# Antibody side chains at the surface of a Yersinia phage-like protein

How does an antibody hold a surface where oily side chains, charged groups and exposed backbone lie next to one another? Covering the nonpolar parts is generally favorable, but each polar group buried along the way gives up water and needs a new partner. That is the problem posed by our target, a phage-like protein from Yersinia, at a site built from helices, strands and loops.

Here is the target sequence: MADKLIRLASNCSVMASDILSVEVNCNGYIVVTTSAGKYDAEVGYGELTYQARDRLINEINKALE

Our starting binder is this antibody Fv: VH: QVQLVQSGAEVKKPGASVKVSCKASGYGIILYYIHWVRQAPGQGLEWMGRISIRIGDTKYAPRLQDRVTMTRDTSTSTVYMELSSLRSEDTAVYYCARTKSPSPKYWGQGTTVTVSS VL: DVVMTQSPLSLPVTLGQPASISCKSSQSLLFPDGTNHLNWFQQRPGQSPRRLIYWASTRDSGVPDRFSGSGSGTDFTLKISRVEAEDVGVYYCMQSLQLPWTFGQGTRLEIK

Folding the sequences together gives this model.
Amino acid sequence: MADKLIRLASNCSVMASDILSVEVNCNGYIVVTTSAGKYDAEVGYGELTYQARDRLINEINKALE
Amino acid sequence: QVQLVQSGAEVKKPGASVKVSCKASGYGIILYYIHWVRQAPGQGLEWMGRISIRIGDTKYAPRLQDRVTMTRDTSTSTVYMELSSLRSEDTAVYYCARTKSPSPKYWGQGTTVTVSS
Amino acid sequence: DVVMTQSPLSLPVTLGQPASISCKSSQSLLFPDGTNHLNWFQQRPGQSPRRLIYWASTRDSGVPDRFSGSGSGTDFTLKISRVEAEDVGVYYCMQSLQLPWTFGQGTRLEIK
Repeated sequence: MADKLIRLASNCSVMASDILSVEVNCNGYIVVTTSAGKYDAEVGYGELTYQARDRLINEINKALE
Repeated sequence: QVQLVQSGAEVKKPGASVKVSCKASGYGIILYYIHWVRQAPGQGLEWMGRISIRIGDTKYAPRLQDRVTMTRDTSTSTVYMELSSLRSEDTAVYYCARTKSPSPKYWGQGTTVTVSS
Repeated sequence: DVVMTQSPLSLPVTLGQPASISCKSSQSLLFPDGTNHLNWFQQRPGQSPRRLIYWASTRDSGVPDRFSGSGSGTDFTLKISRVEAEDVGVYYCMQSLQLPWTFGQGTRLEIK
């Protein structure tokens, strides 16, 4: 309904409501901070890093509507 | 649509503090950073810092970190920028802005802060 | 901090003629994914900044195609193919590679 699993990588999904931030670090990785810890998120094939970050943020925000 | 609405103009004396608000609206705005940028009269733009509405974590420009404080109210999607120990050099228009990869896309209307004796 | 240097600082242009603005950074703006984190903003008199170009050459939505950006690494250029009256204002380059974000000093475009 309002909260959904967000896929960060092939073997990693977290609930949207647990996500606190989505940042790009200086090494070019997308770091997702949750209540349980930090996770790297995959950049999709053909995506630029900040495009993938924006996609994730949009998915999370839509799931939290 | 994303919209940033700032508080009104302020006139302050040297040594005082000013607190400017920026109310954000739009889909998912709370998971974005809000950045603050100022512009002295006839001058260029200076980045001051950023804050997350969701968790309140901040980064400040090194030049200002001793005097700037950013806070937020998650329930109203509002961020605040407070600048203390004001000097005449702090006279500027203060903007809040939100990114859309990779840089600021949505800007508040600006808040004029005048510091004079 | 990354220093951004624009030239010229003042640019009088005849209506309908091209304009070109240079921006140089003190270090490479290339990000690991191959993008250049150089942005161009327009500020019309009395208005908030408006983003024109991001990733050095990508026009933002709603920006006329007479605006184009080019360059890589440390040297970047904004071009306006045919200047119109509404283009009057100050143009800033800005690096978004690292915090603090830094801007060029600005180029004032005027119709002569």

All the structures and binding outcomes here are computed predictions, and none comes from an experiment. Antibody residues carry H: for the heavy chain or L: for the light chain, while target residues have no prefix. Numbering is sequential along each chain. We compare each design with the current lead, which at first is the starting antibody.

Design 1. We begin in CDR-H2 with H:Arg54→Leu. The arginine hydrogen-bonds to the backbone of Ser17 and Ile19 and rests against Leu20. By the model, this variant is far less likely to bind. It cannot be placed reliably on the target, so its contacts are unknown, but a leucine side chain has no way to donate those hydrogen bonds.

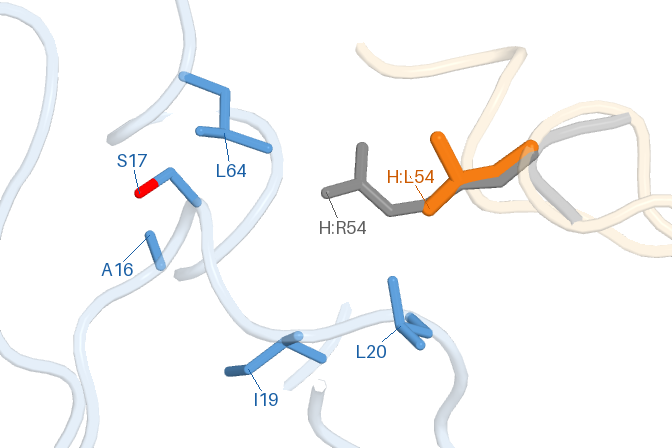
H:Arg54→Leu is overlaid on the earlier pose near Ser17, Ile19 and Leu20, with the old side chain gray, the new one orange and target residues blue. Throughout, dashed lines are the polar contacts of just the one model drawn; the discussion ignores those that don't recur across predictions.

Design 2. In CDR-H3, H:Thr99→Glu replaces a threonine that has no consistent contact with the target. The model finds this design more likely to bind, and it becomes the current lead. The glutamate forms a salt bridge with Arg53, and H:Tyr32 gains a hydrogen bond and packing with Asp54. The longer, acidic side chain probably helps by reaching a positive charge that threonine leaves unused.

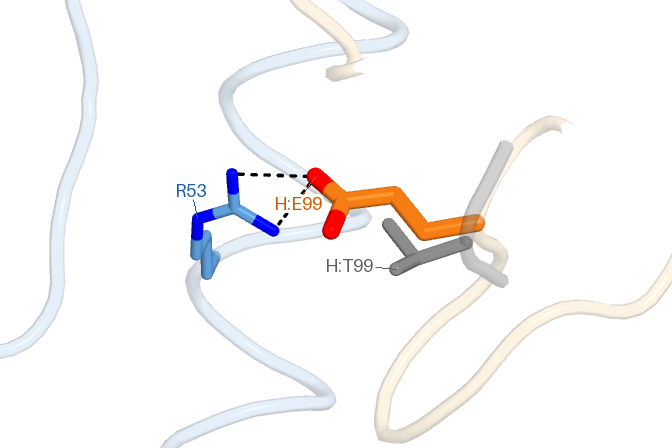
H:Thr99→Glu is shown with Arg53.

Design 3. H:Ser52→Leu changes a CDR-H2 residue that also lacks a steady partner on the target. Binding is predicted to be more likely, so we carry the leucine forward. It lies against Ser21, which suggests that it fills space the small serine leaves open beside the target's strand.

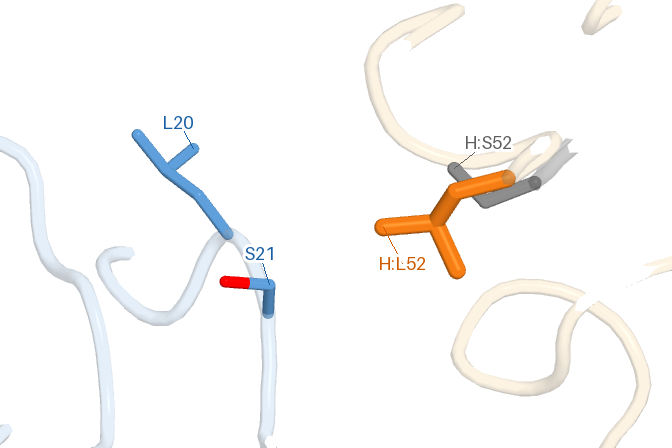
H:Ser52→Leu appears beside Leu20 and Ser21.

Design 4. Now consider H:Tyr32→Asp in CDR-H1, where the tyrosine hydrogen-bonds to Asp54 and leans on both Asp54 and Ile57. The variant is about as likely to bind, by the model, and the current lead stands. The aspartate hydrogen-bonds to Asn61, as do the backbones of H:Ile30 and H:Leu31, while H:Ile30 also meets Leu64. The loop seems to trade one hold on the helix for another of similar worth.

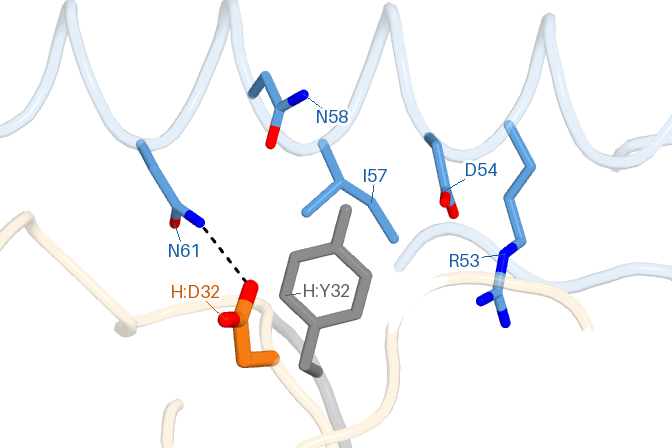
H:Tyr32→Asp is shown with Asp54, Ile57, Asn58 and Asn61.

Design 5. H:Arg54→Tyr puts an aromatic ring in place of the arginine that touches Leu20 and bonds to the backbone of Ser17 and Ile19. The predicted likelihood of binding falls steeply. Tyrosine still reaches Leu20 but makes neither backbone bond, and H:Tyr32 loses its hydrogen bond to Asp54. Covering Leu20 is apparently not enough at this position.

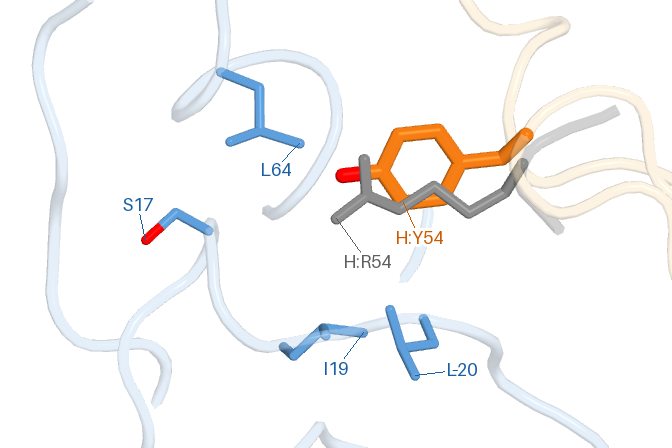
H:Arg54→Tyr is drawn among Ser17, Ile19, Leu20 and Leu64.

Design 6. Here we have two substitutions, H:Ile30→Leu and H:Tyr32→Asp. The isoleucine only grazes Asn61, while the tyrosine contacts Asp54 and Ile57. Together they make the antibody more likely to bind in the model, and both enter the current lead. H:Leu30 sits against Leu64, and Asn61 hydrogen-bonds with H:Asp32 and the backbones of H:Leu30 and H:Leu31. Elsewhere, H:Leu31 reaches Ser21, H:Lys100 bonds to Asn58, and H:Asp57 is no longer close to the like charge of Glu23. Since the aspartate alone makes little difference, the leucine appears to tip the balance, perhaps by seating the loop better. We cannot tell whether it would help without the aspartate.

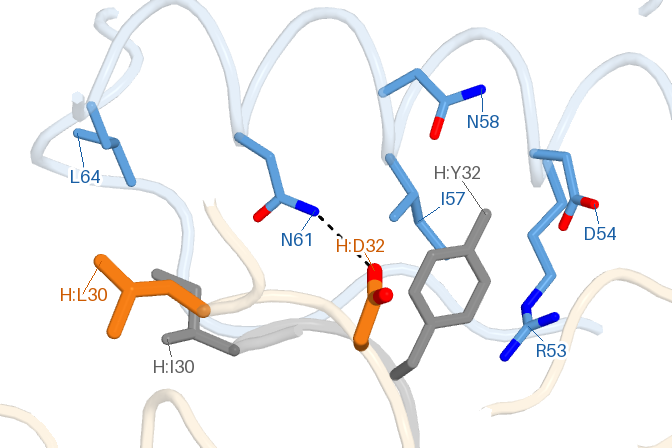
H:Ile30→Leu and H:Tyr32→Asp appear with Asp54, Ile57, Asn61 and Leu64.

Design 7. Turning to CDR-L1, we have L:Thr35→Asp, at a threonine that rests on Leu48. This design is less likely to bind, according to the model. The aspartate finds no lasting contact, and both L:Phe31 and L:Asp33 let go of Thr49. New packing of L:Phe31 on Cys26 and L:Trp55 on Tyr50 does not make up for it. A carboxylate is plausibly a poor neighbor for Leu48, and it may also repel L:Asp33.

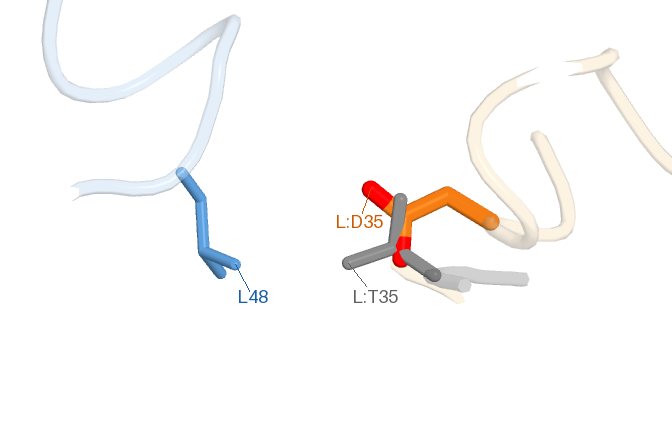
L:Thr35→Asp is shown with Leu48.

Design 8. This design pairs H:Arg54→Lys with L:Asp33→Arg. The original arginine contacts Ser17, Ile19 and Leu20, and the aspartate hydrogen-bonds to both the side chain and backbone of Thr49. The model makes binding much less likely. Lysine keeps the bonds to Ser17 and Ile19 but loses Leu20, while L:Arg33 leaves Thr49 to bond and pack with Gly28 and Tyr29. Among other shifts, H:Leu31 loses Ile57 and H:Lys100 loses Asn58. Either substitution could be responsible, or both.

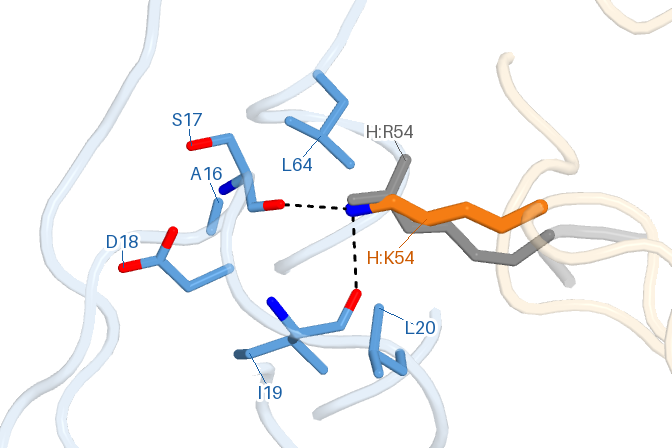
H:Arg54→Lys is drawn near Ser17, Ile19 and Leu20.

Design 9. L:Phe31→Asn exchanges a ring nestled among Val24, Gly28, Thr49 and Tyr50 for a small amide. The result is far less likely to bind, by the model. Asparagine merely brushes Tyr50. Although L:Trp55 gains contact with that tyrosine, L:Asp33 loses its bond to the Thr49 backbone and L:Thr35 comes off Leu48. The phenyl ring probably both covers this patch and steadies the rest of its loop.

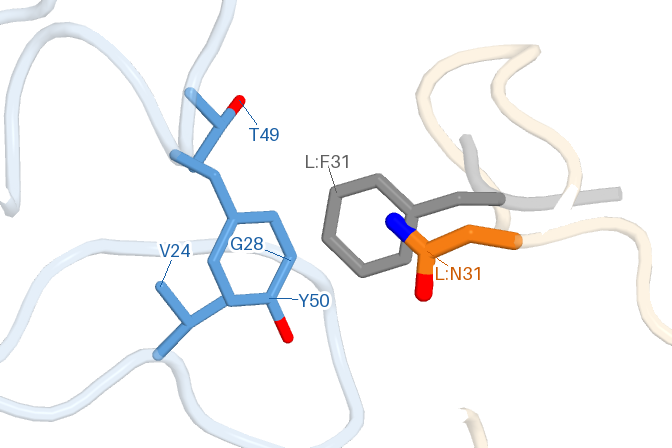
L:Phe31→Asn appears among Val24, Gly28, Thr49 and Tyr50.

Design 10. Back in CDR-H1, H:Asp32→Ser alters the side chain that hydrogen-bonds to Asn61. Binding comes out less likely in the prediction. Serine makes only glancing contact with Asn61, and two other contacts disappear, H:Leu31 with Ser21 and H:Lys100 with Asn58. A hydroxyl can form hydrogen bonds, but this one may sit on too short a side chain.

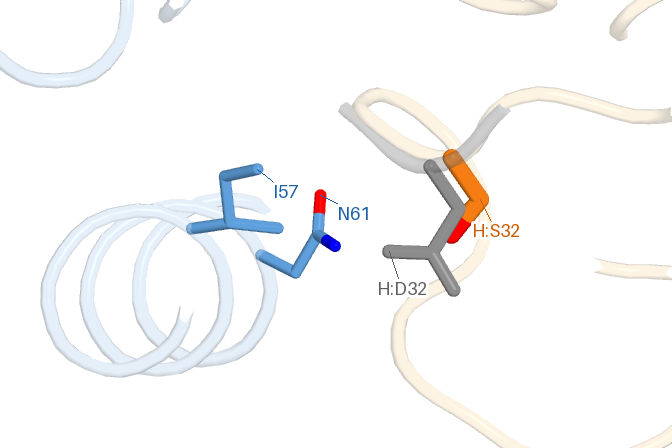
H:Asp32→Ser is shown beside Ile57 and Asn61.

Design 11. With H:Asp32→Gly, the same partner of Asn61 gives way to the most flexible residue. The model rates this antibody much less likely to bind. Glycine makes no stable contact, H:Leu30 loses its backbone bond to Asn61, and H:Leu31 parts from Ser21 and Ile57. Added backbone freedom may compound the missing hydrogen bond by loosening the neighbors.

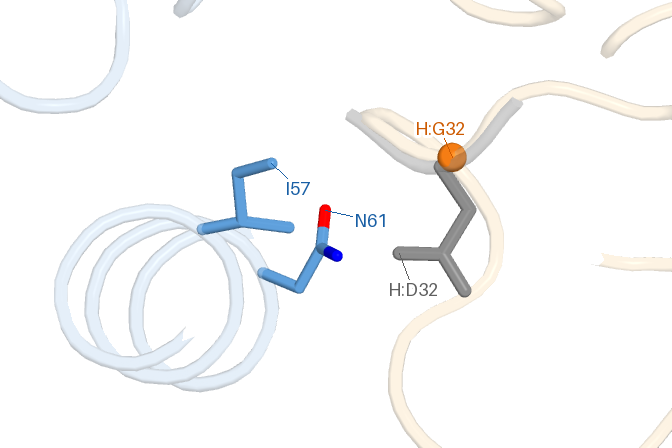
H:Asp32→Gly is shown beside Ile57 and Asn61.

Design 12. H:Leu52→Phe enlarges the side chain lying against Ser21. By the model, binding becomes far less likely. The ring still touches Ser21, but H:Leu30 and H:Asp32 lose their bonds to Asn61. H:Tyr33 also switches from Glu23 to the backbone of Val22, and H:Asp57 comes close to Glu23. The space seems to suit leucine, whereas a rigid ring may push the neighboring loop out of position.

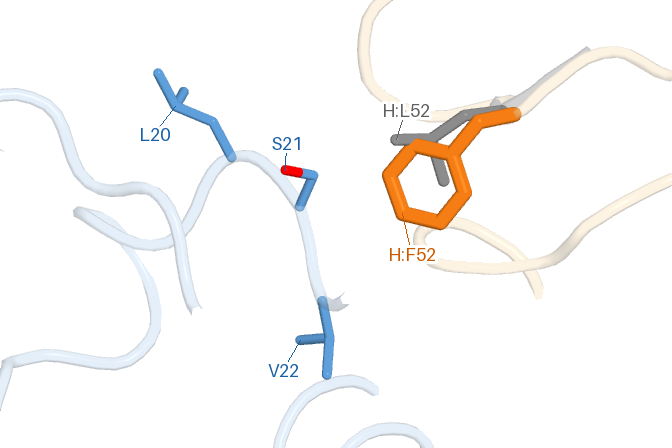
H:Leu52→Phe is drawn with Leu20, Ser21 and Val22.

Design 13. In CDR-H3, H:Ser101→Leu replaces a serine that touches Tyr50 and hydrogen-bonds to Arg53 and Asp54. This design is more likely to bind, the model says, and it takes over as the current lead. Leucine gives up the side-chain hydrogen bonds, keeps a bond from its backbone to Asp54, and lies against Tyr50 and Gln51. H:Pro102 now meets Tyr50 too, while H:Tyr33 moves from Glu23 to the Val22 backbone and H:Asp57 nears Glu23. This spot may prefer something bulkier and less polar than serine.

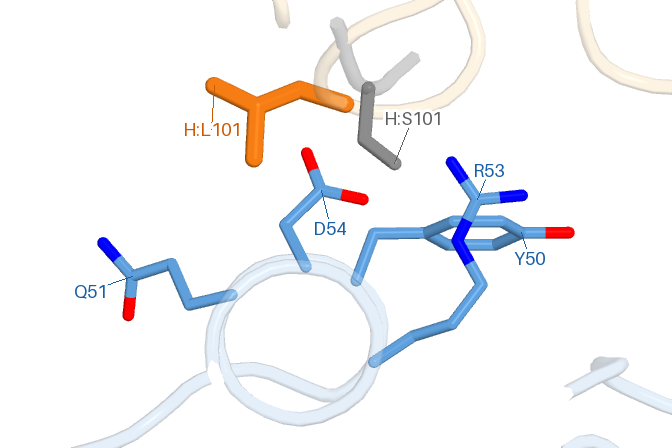
H:Ser101→Leu appears with Tyr50, Gln51, Arg53 and Asp54.

Design 14. H:Leu101→Thr puts a shorter, branched residue where leucine contacts Tyr50 and Gln51. The predicted likelihood of binding is essentially unchanged, and we keep the leucine. Threonine retains the backbone bond to Asp54 without that packing, and L:Asp33 loses a contact with Leu48. Leucine's packing therefore seems dispensable, and the contacts do not explain why threonine does as well.

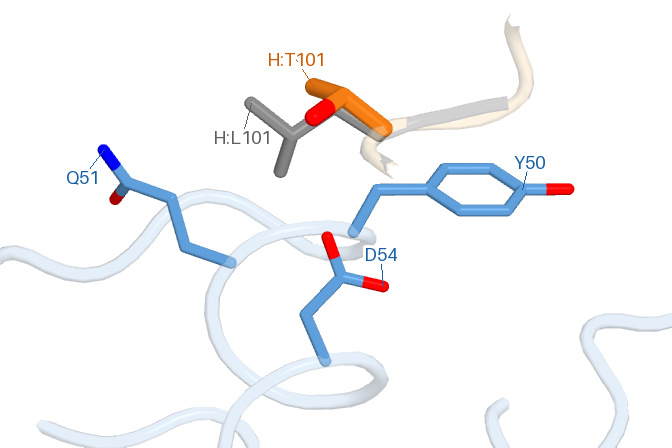
H:Leu101→Thr is shown with Tyr50, Gln51 and Asp54.

Design 15. H:Glu99→Asp shortens the partner of Arg53, while H:Leu101→Ser replaces the leucine on Tyr50 and Gln51. The combination is less likely to bind, by the model. Aspartate preserves the salt bridge, and serine touches Tyr50 and hydrogen-bonds to its backbone and to Asp54. Going by design 13, the return to serine could account for the decline, so we cannot assign a cost to the shorter acid.

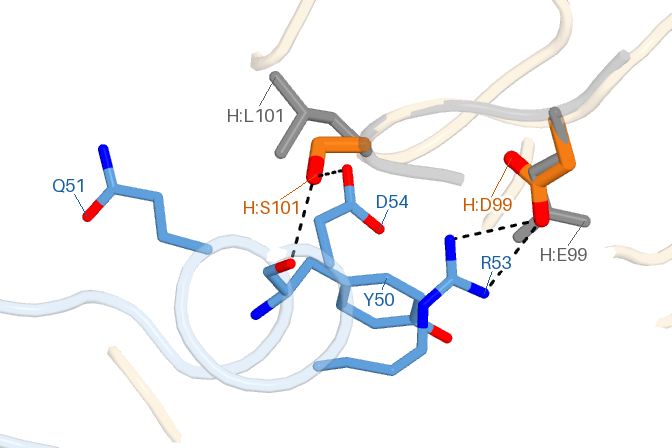
H:Glu99→Asp and H:Leu101→Ser are drawn with Tyr50, Gln51, Arg53 and Asp54.

Design 16. L:Asp33→Ala trims a residue that touches Leu48 and hydrogen-bonds to the side chain and backbone of Thr49. The model judges this variant far less likely to bind. Alanine has no persistent contact with the target, and L:Thr35 slips off Leu48. The carboxylate probably fastens CDR-L1 to the start of the target's helix, which a methyl group cannot do.

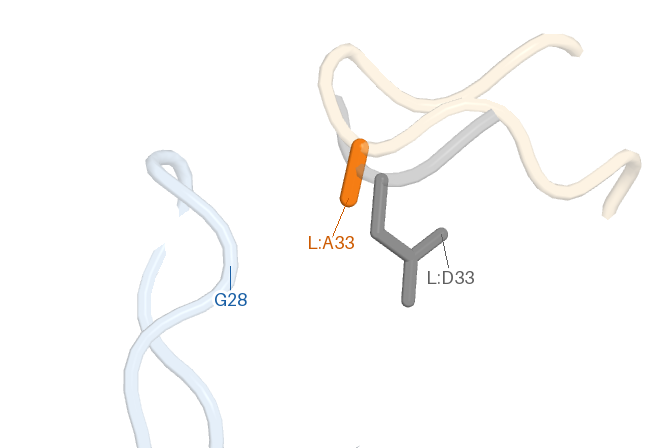
L:Asp33→Ala is shown near Gly28, with the earlier binder overlaid on the new pose.

The best design overall is design 13, which by the model is far more likely to bind than the starting antibody and has a confidently predicted interface. It carries H:Ile30→Leu, H:Tyr32→Asp, H:Ser52→Leu, H:Thr99→Glu and H:Ser101→Leu, with the light chain unchanged.

Here is its sequence: VH: QVQLVQSGAEVKKPGASVKVSCKASGYGILLDYIHWVRQAPGQGLEWMGRILIRIGDTKYAPRLQDRVTMTRDTSTSTVYMELSSLRSEDTAVYYCAREKLPSPKYWGQGTTVTVSS VL: DVVMTQSPLSLPVTLGQPASISCKSSQSLLFPDGTNHLNWFQQRPGQSPRRLIYWASTRDSGVPDRFSGSGSGTDFTLKISRVEAEDVGVYYCMQSLQLPWTFGQGTRLEIK

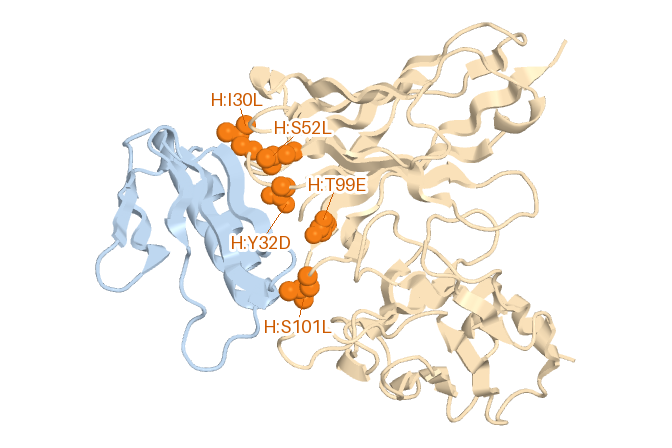
The whole final complex is shown with the target pale blue, the binder pale orange and the side chains that differ from the start as orange spheres.

So what does this target want from a binder? The predictions strongly favor keeping three residues present from the start. H:Arg54 offers hydrogen bonds to the backbone of Ser17 and Ile19 while covering Leu20. L:Phe31 supplies a nonpolar ring among Val24, Gly28, Thr49 and Tyr50, and L:Asp33 supplies a carboxylate for Thr49.

Around these, the predictions favor an acid at H:99 facing Arg53 and a medium-sized aliphatic side chain at H:52 against Ser21. They favor H:Leu30 together with H:Asp32 along Asn61 and Leu64. At H:101, where the backbone bonds to Asp54, leucine is preferred to serine, and threonine does about as well as leucine.

They argue against leucine or tyrosine at H:54, phenylalanine at H:52, and serine or especially glycine at H:32. In the light chain, they disfavor asparagine at L:31, alanine at L:33 and aspartate at L:35 beside Leu48. Many of these substitutions also cost contacts at other positions, so the favored side chain is usually one that suits its own patch and lets its neighbors keep theirs.